A phenylalanine on one of the target's helices marks this site, with a lysine and a valine about a turn further along. The target is an antibiotic biosynthesis monooxygenase from Actinomycetota, and the binder is a nanobody. Binding was never measured: all structures and outcomes here are computed predictions.

Target sequence: MIVVTEHRAGDDFLAPATQLLEVLAAAEGFISGQVGRSPDEPDIWIVSTRWRDVGSMRRGFGSFDAKVAAAPVMLSASDRVSAYEVLVQATPGELVDRSSDRA

Starting nanobody: EVQLVESGGGVVQPGGSLRLSCAASGSIGSIDVSAWYRQAPGKQRELVALITSDGRKHSADSVKGRFTISRVNAKDTVYLQMNSLRPEDTALYYCYMAVNRRGSMDDYWGQGTLVTVSS

Folding the sequences together gives this model.
């Protein structure tokens, strides 16, 4: 599972976004996460996380500590679909077709 | 269309109290998180307090011990009891509710209620 949210915010976005990733990274089934900023539009950010399956994603984001950490981050989020199944994954020299991330 | 309606804002002296309330104008569904945010002039909107569906509460350090969030599930109503108010608590206060729907989270915001703390 991939969760990606887009945000319009100033430079003070990085601290709360980092704290959210720290909380999520302690959750069972967390794989990786990133906070990114557009080099061409420096008020546009993304928060990206990857999870083993839908169940681990929902439990990770559903924890009390994650809800508290997410509160300052989600103020600037766009209203669009943010959670996606991983159907294809590539690494250097390798491409993996995945049938479903559903648990 | 569901709307969140805040009430209870007003002008109060330092050390005074106010109780904000927020109710959904229609069927909102299964509320996962209810919260109060505030925005002071020239500042970003910030979390004041939040309550989860299982009743766990969190308050910002700046209001801890002075503000208490509570919820009445049967009425889809959330309250903010504000005690020992200070001039720095002056802000527009927004109600927020997050609702679980079909594997996504729907966010609802109120239009805000103004709280002014001045002598």
């Amino acid at each position: 599972m991939i969760v990606v949210t887009e945000h319009r915010a100033g430079d003070d976005f990085l601290a709360p976004a980092t704290q959210l990733l720290e909380v999520l990274a302690a959750a069972e089934g967390f794989i990786s996460g990133q906070v990114g900023r557009s080099p061409d539009e420096p008020d546009i950010w993304i928060v990206s996380t990857r999870w083993r399956d839908v169940g681990s994603m929902r439990r990770g984001f559903g924890s009390f500590d994650a809800k508290v950490a997410a509160a300052p981050v989600m103020l600037s989020a766009s209203d669009r679909v943010s959670a996606y199944e991983v159907l294809v994954q590539a690494t250097p020299g390798e491409l993996v077709d995945r049938s479903s991330d559903r648990a | 269309e569901v709307q969140l309606v805040e009430s209870g804002g007003g002008v109060v002296q330092p050390g005074g109290s106010l109780r904000l309330s927020c109710a959904a104008s229609g069927s909102i569904g299964s509320i996962d998180v209810s919260a109060w945010y505030r925005q002071a002039p020239g500042k970003q909107r910030e979390l004041v307090a939040l309550i989860t569906s299982d009743g766990r509460k969190h308050s910002a350090d700046s209001v801890k011990g002075r503000f208490t969030i509570s919820r009445v599930n049967a009425k889809d109503t959330v309250y903010l009891q504000m005690n020992s108010l200070r001039p720095e608590d002056t802000a527009l206060y927004y109600c927020y509710m997050a609702v679980n729907r079909r594997g996504s989270m729907d966010d609802y915001w109120g239009q805000g209620t103004l709280v002014t703390v001045s002598s």

Numbering is sequential along each chain, not an antibody scheme. At the start, the binder's CDR2 covered that phenylalanine, F64, and the nearby V68, CDR1 met the target's K67, and the framework touched its A71, L75 and D12. Each candidate carried substitutions in the binder and was compared with the reference, the best design up to that point.

The first candidate carried H58I, replacing a CDR2 histidine that rested against the target's F64 and V68. It was a far poorer predicted binder and could not be placed reliably on the target. Although both neighbours are hydrophobic, a branched aliphatic side chain may be a poor stand-in for a flat, partly polar ring.

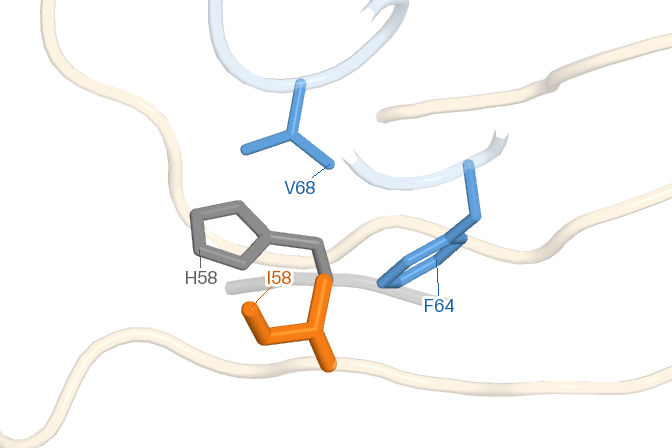
H58I beside the target's F64 and V68, with the old side chain gray, the new one orange and target residues blue. Throughout, dashed lines are the polar contacts of just the one model drawn; only those that persist from model to model count as bonds in the text.

L50W enlarged the CDR2 leucine that lay against the target's V68. This was predicted to diminish binding, and the nanobody's position became uncertain. The indole may have needed more room than the helix surface allowed.

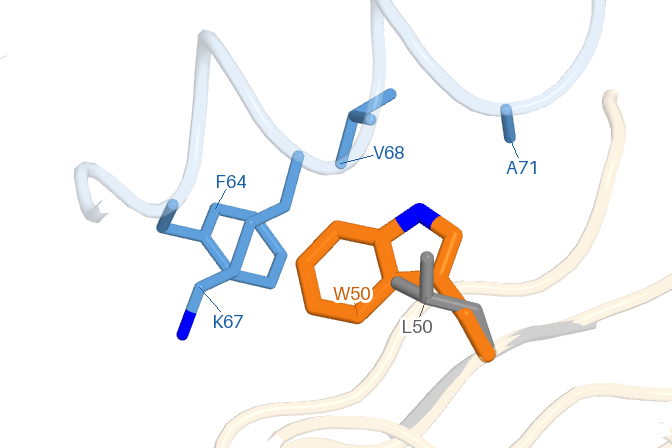
L50W laid onto the reference pose, near the target's F64, K67, V68 and A71.

Next, L50R changed the same leucine, while R56P replaced a CDR2 arginine touching the target's F64. The result was a much poorer predicted binder, with no dependable docking arrangement. A charge beside a valine and a proline that restricts the backbone are both plausible costs, but their effects could not be separated.

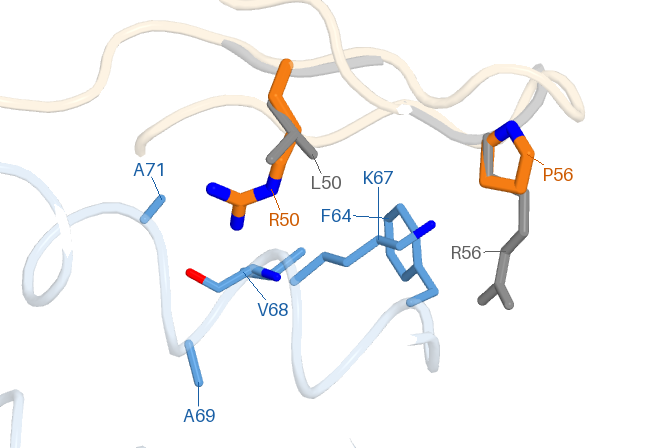
L50R and R56P superimposed on the reference pose, with the target's F64, K67 and V68.

Another candidate paired L50R with R56Q, altering the same contacts with the target's V68 and F64. Predicted binding again fell steeply, and no trustworthy complex emerged. Proline was therefore not needed for the loss, which cast suspicion on the shared arginine at position 50.

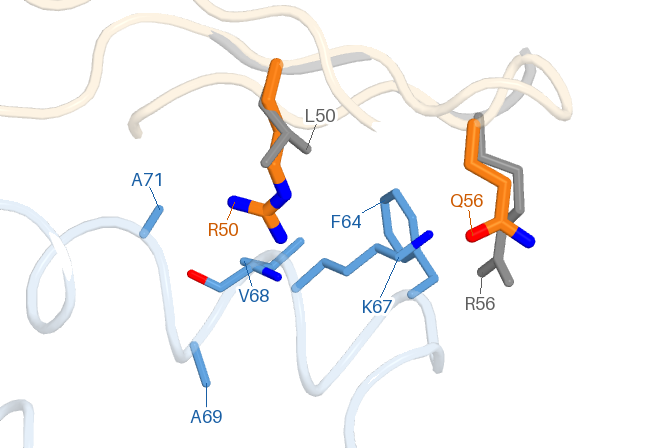
L50R and R56Q laid onto the reference pose, near the target's F64, K67 and V68.

L50R was then combined with H58Q, changing both the leucine on the target's V68 and the histidine spanning F64 and V68. This too was predicted to diminish binding greatly, leaving the pose unresolved. Every pairing with L50R had fared badly, consistent with a penalty for burying charge, although that substitution was never tested alone.

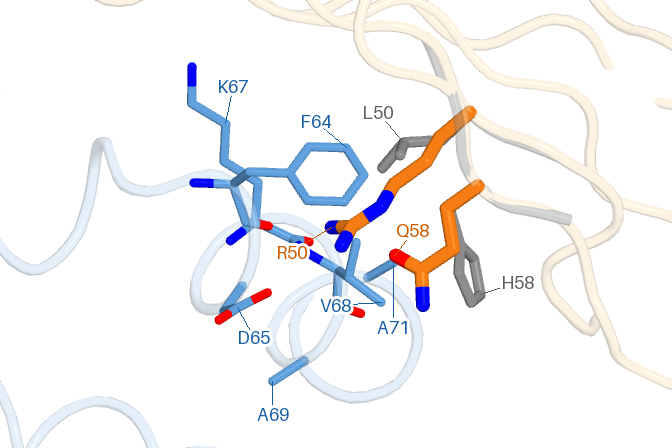
L50R and H58Q overlaid on the reference pose, with the target's F64, D65, K67 and V68.

In CDR3, G103V replaced a glycine that only grazed the target's R58, and D107N an aspartate with no lasting contact. Together they were predicted to boost binding, and this candidate became the reference. V103 settled against the target's A83, while N107 hydrogen-bonded to the backbone of S78 and lay against D79, pairing backbone to backbone with it.

The binder's R102 also gained a backbone hydrogen bond to the target's R58, and its S104 and R101 drew up to the target's R80, the latter bringing like charges together. Removing a negative charge beside the target's D79 may have let the loop approach, and valine may have stiffened it, but neither substitution can take sole credit.

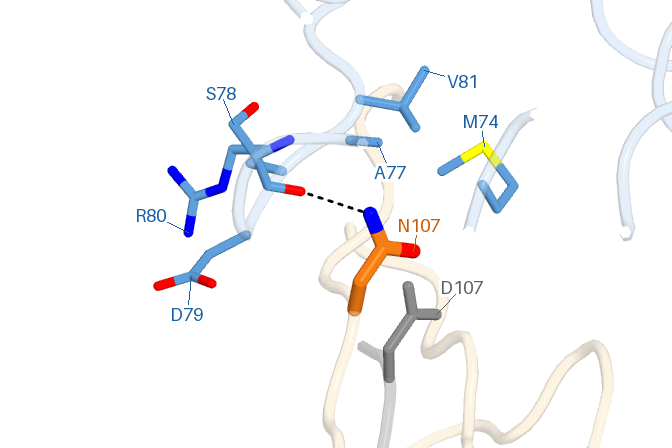
D107N with the target's S78, D79, R80 and V81.

On this new reference, L50I altered the leucine against the target's V68, and Y96V shortened a CDR3 tyrosine that brushed M74. The candidate was a poorer predicted binder. I50 leaned on the target's K67 instead, V96 made no stable contact, and the binder's S104 lost its hold on the target's R80 and A83. Leucine's shape may matter as well as its hydrophobicity, though losing the tyrosine could also be responsible.

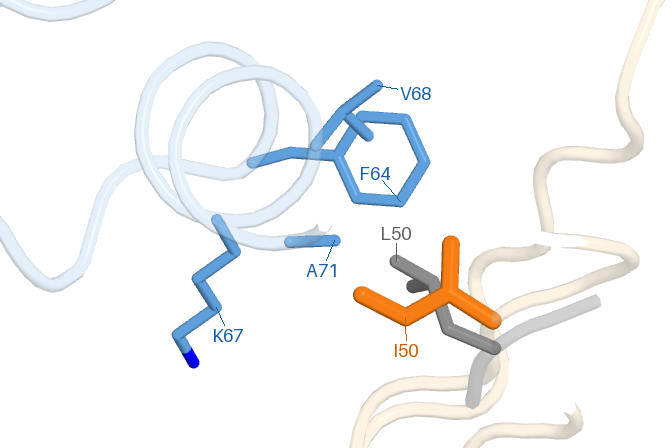
L50I among the target's F64, K67, V68 and A71.

R56Q was tried alone, replacing the arginine that lay on the target's F64. Predicted binding was essentially unchanged, and the reference stayed. Glutamine touched the same ring, so the contact apparently needed no positive charge. This also strengthened the case against L50R in their earlier pairing.

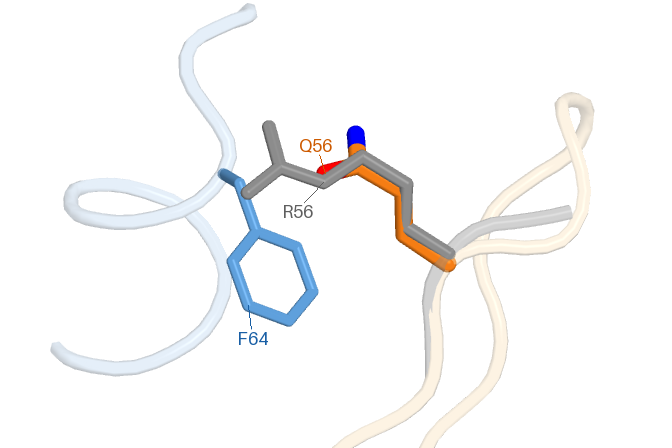
R56Q next to the target's F64.

T52D put an acid in place of a CDR2 threonine touching the target's F64, and Y96W enlarged the tyrosine at the edge of M74. The pair made neither a better nor a poorer predicted binder and was not kept. D52 retained the F64 contact and formed a salt bridge with the target's K67, while W96 found no steady partner. However, the binder's R56 now sat near that like-charged lysine, and CDR3 lost packing on the target's A83 and R80, so gains and losses may have cancelled.

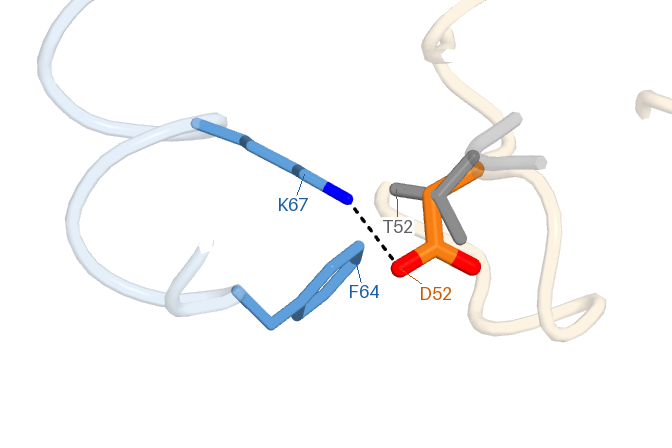
T52D with the target's F64 and K67.

M105W replaced a CDR3 methionine whose backbone hydrogen-bonded to that of the target's V81. It gave a better predicted binder and was carried forward. The tryptophan nestled against the target's M57 and F61, and the binder's V103 gained a backbone hydrogen bond to the target's R58. A broad aromatic ring probably covered this hydrophobic patch well enough to outweigh the loop's lost packing on the target's A83 and R80.

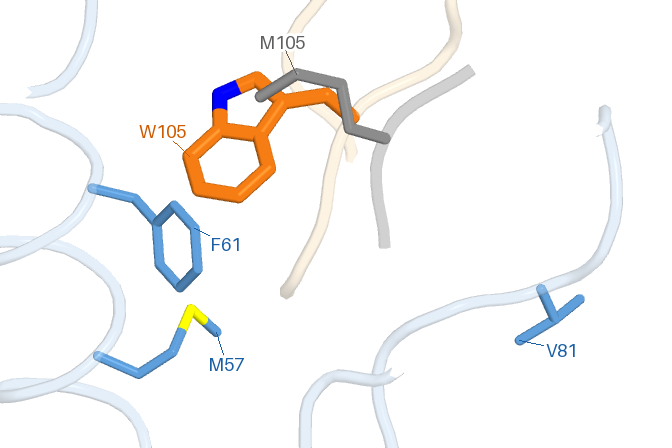
M105W with the target's M57, F61 and V81.

R56G removed the side chain resting on the target's F64, while V103A trimmed a valine that now touched V54 and bonded through its backbone to R58. The combination was predicted to diminish binding. G56 scarcely reached the phenylalanine, and A103 kept the hydrogen bond but lost the V54 contact. Both substitutions gave up packing surface, so either could account for the decline.

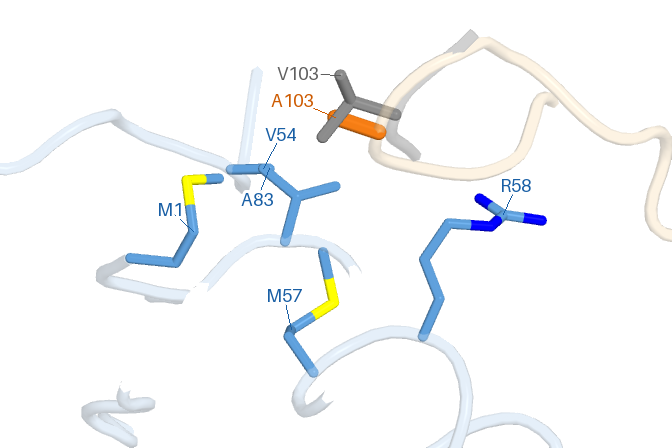
V103A near the target's V54, M57, R58 and A83.

R56Q returned at the contact with the target's F64, now alongside S104G, which replaced a serine lightly touching A83. This candidate was a better predicted binder, and both substitutions entered the reference. Q56 stayed on F64, joined by the binder's H58, while G104 made a backbone hydrogen bond to the target's R58 and the binder's R101 packed against R80. Since R56Q alone had been neutral on an earlier reference, glycine was the likelier contributor, perhaps by permitting a backbone turn that serine disfavors.

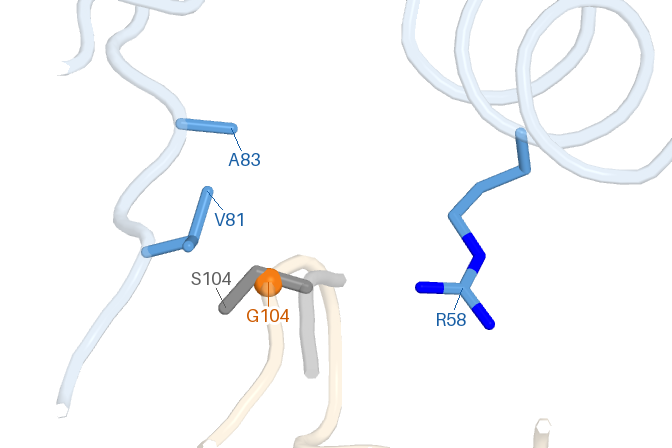
S104G with the target's R58, V81 and A83.

Y96P exchanged the tyrosine that skimmed the target's M74 for proline, and predicted binding diminished. P96 made only glancing contact with the target's L75, and the binder's G104 lost its hydrogen bond to R58. Proline lacks a backbone NH and may have distorted the base of CDR3, which would let a residue with little direct contact affect the whole loop.

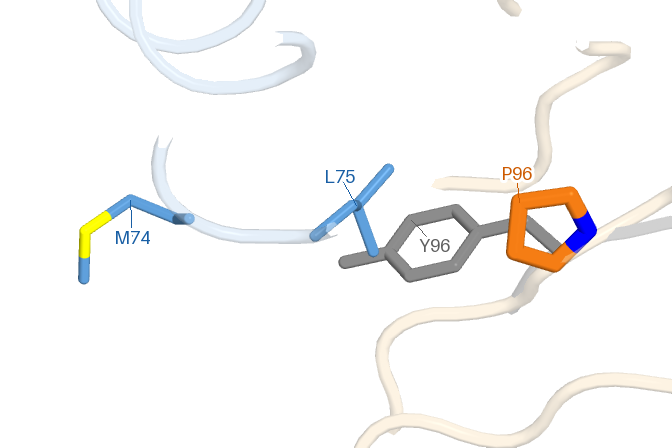
Y96P beside the target's M74 and L75.

V103I slightly lengthened the valine that met the target's V54 and hydrogen-bonded to R58. It left predicted binding about level, so valine was retained. Isoleucine preserved both interactions, although the neighbouring G104 lost its own bond to the target's R58. The extra carbon seemed to be tolerated without adding anything useful.

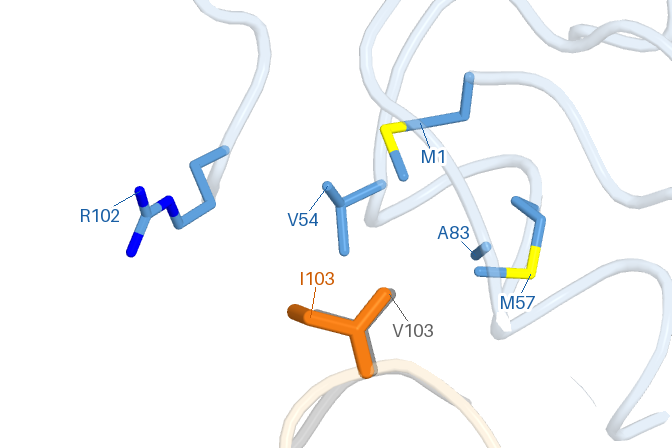
V103I near the target's M1, V54, M57 and A83.

W105A and D106Y came together. In the reference, the tryptophan contacted the target's M57, R58, F61 and V81 and paired with the V81 backbone, while the aspartate formed a salt bridge with R80. The candidate was a far poorer predicted binder. Neither new residue held a lasting contact, and the binder's N100 and R101 let go of the target's R58 and R80, respectively. Removing a hydrophobic anchor and a charge pair at once probably loosened the loop, though the share of each is unknown.

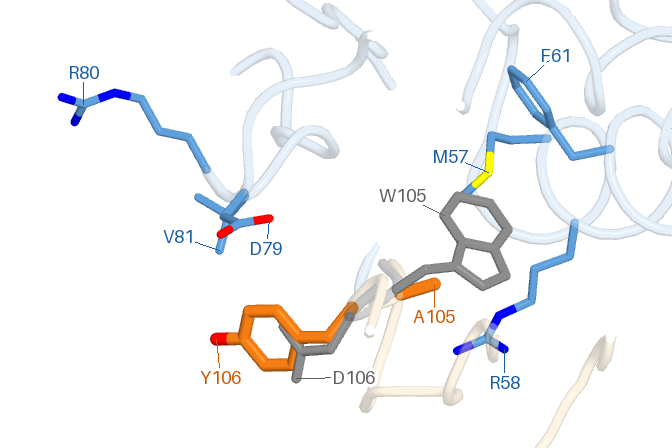
W105A and D106Y with the target's M57, R58, F61, R80 and V81.

Q56R restored arginine at the contact with the target's F64, and R101V replaced a CDR3 arginine that hydrogen-bonded to S82 and lay against R80 despite their like charges. These were predicted to diminish binding. R56 still touched F64, but V101 hardly reached the target's R58 and R80. The binder's V103 and G104 lost their bonds to R58, and W105 slipped off the target's M57. With the damage concentrated in CDR3, R101V seemed the likelier cause.

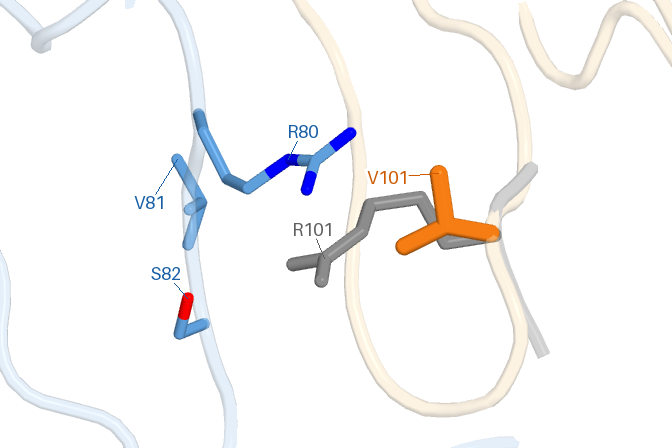
R101V beside the target's R80, V81 and S82.

R101L changed only that arginine, with its contacts to the target's R80 and S82. A poorer predicted binder resulted. Leucine found no stable partner, the binder's W105 lost its packing and backbone bond with the target's V81, and D106 lost its salt bridge to R80. Arginine's reach and hydrogen bonding were apparently worth more than any repulsion it incurred.

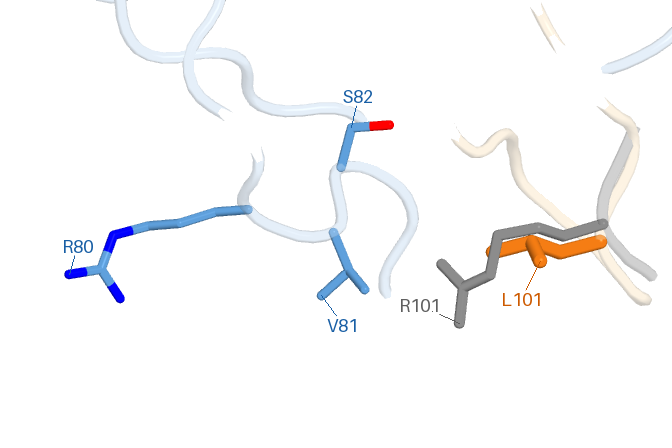
R101L beside the target's R80, V81 and S82.

D32Q neutralized the CDR1 aspartate that formed a salt bridge with the target's K67, and H58L replaced the histidine on F64 and V68. The pair was predicted to diminish binding sharply, and no reliable pose remained to explain why. The lost charge pair may have mattered, but an aliphatic residue at binder position 58 had already been costly by itself.

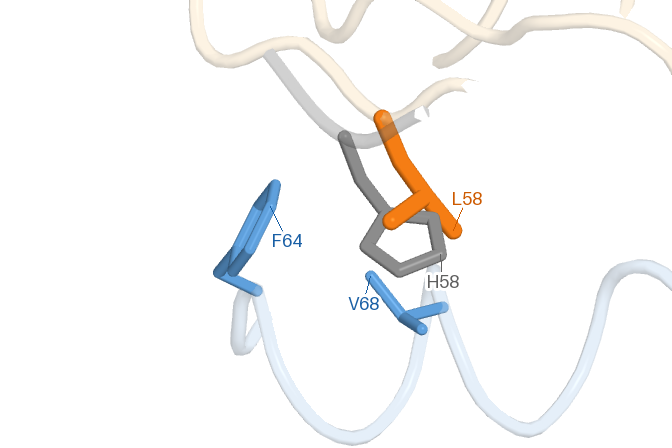
H58L with the target's F64 and V68.

The best design overall was the reference established by R56Q and S104G, which also carried G103V, M105W and D107N. It was a far better predicted binder than the starting nanobody, and its interface was modelled with confidence.

Final nanobody: EVQLVESGGGVVQPGGSLRLSCAASGSIGSIDVSAWYRQAPGKQRELVALITSDGQKHSADSVKGRFTISRVNAKDTVYLQMNSLRPEDTALYYCYMAVNRRVGWDNYWGQGTLVTVSS

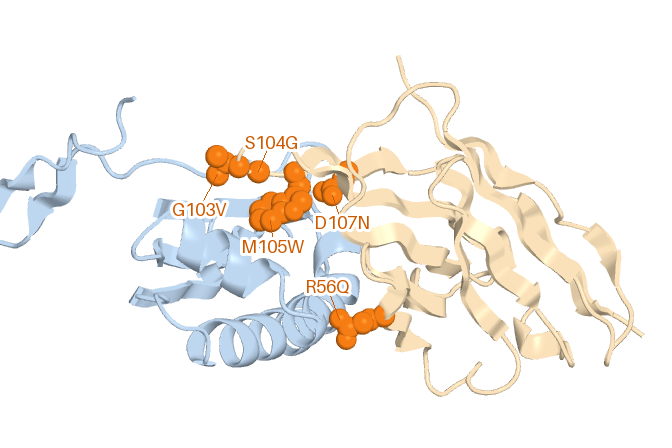
The whole final complex, with the target pale blue, the binder pale orange and side chains that differ from the start as orange spheres.

The predictions favor a binder that preserves its grip on the target's F64, K67 and V68. That means leucine at binder position 50 and histidine at 58, with D32 supplying the salt bridge to the lysine, while position 56 accepts glutamine or arginine. The framework's Y37, Q44, R45, L47 and W109 supply the contacts with the target's A71, L75 and D12, but were never varied.

In CDR3, where the predicted gains appear to have arisen, they favor tryptophan at 105 against the target's M57 and F61, valine or isoleucine at 103 against V54, and glycine at 104 offering its backbone to R58. Along the target's loop from S78 to S82, they favor polar partners: arginine at 101, aspartate at 106 and a neutral asparagine at 107. Several of these preferences rest on paired substitutions. The changes to avoid, by the same predictions, are bulk or positive charge at binder position 50, loss of the histidine at 58, proline at 96, an aliphatic residue at 101, and removing the tryptophan at 105 together with its neighbouring aspartate.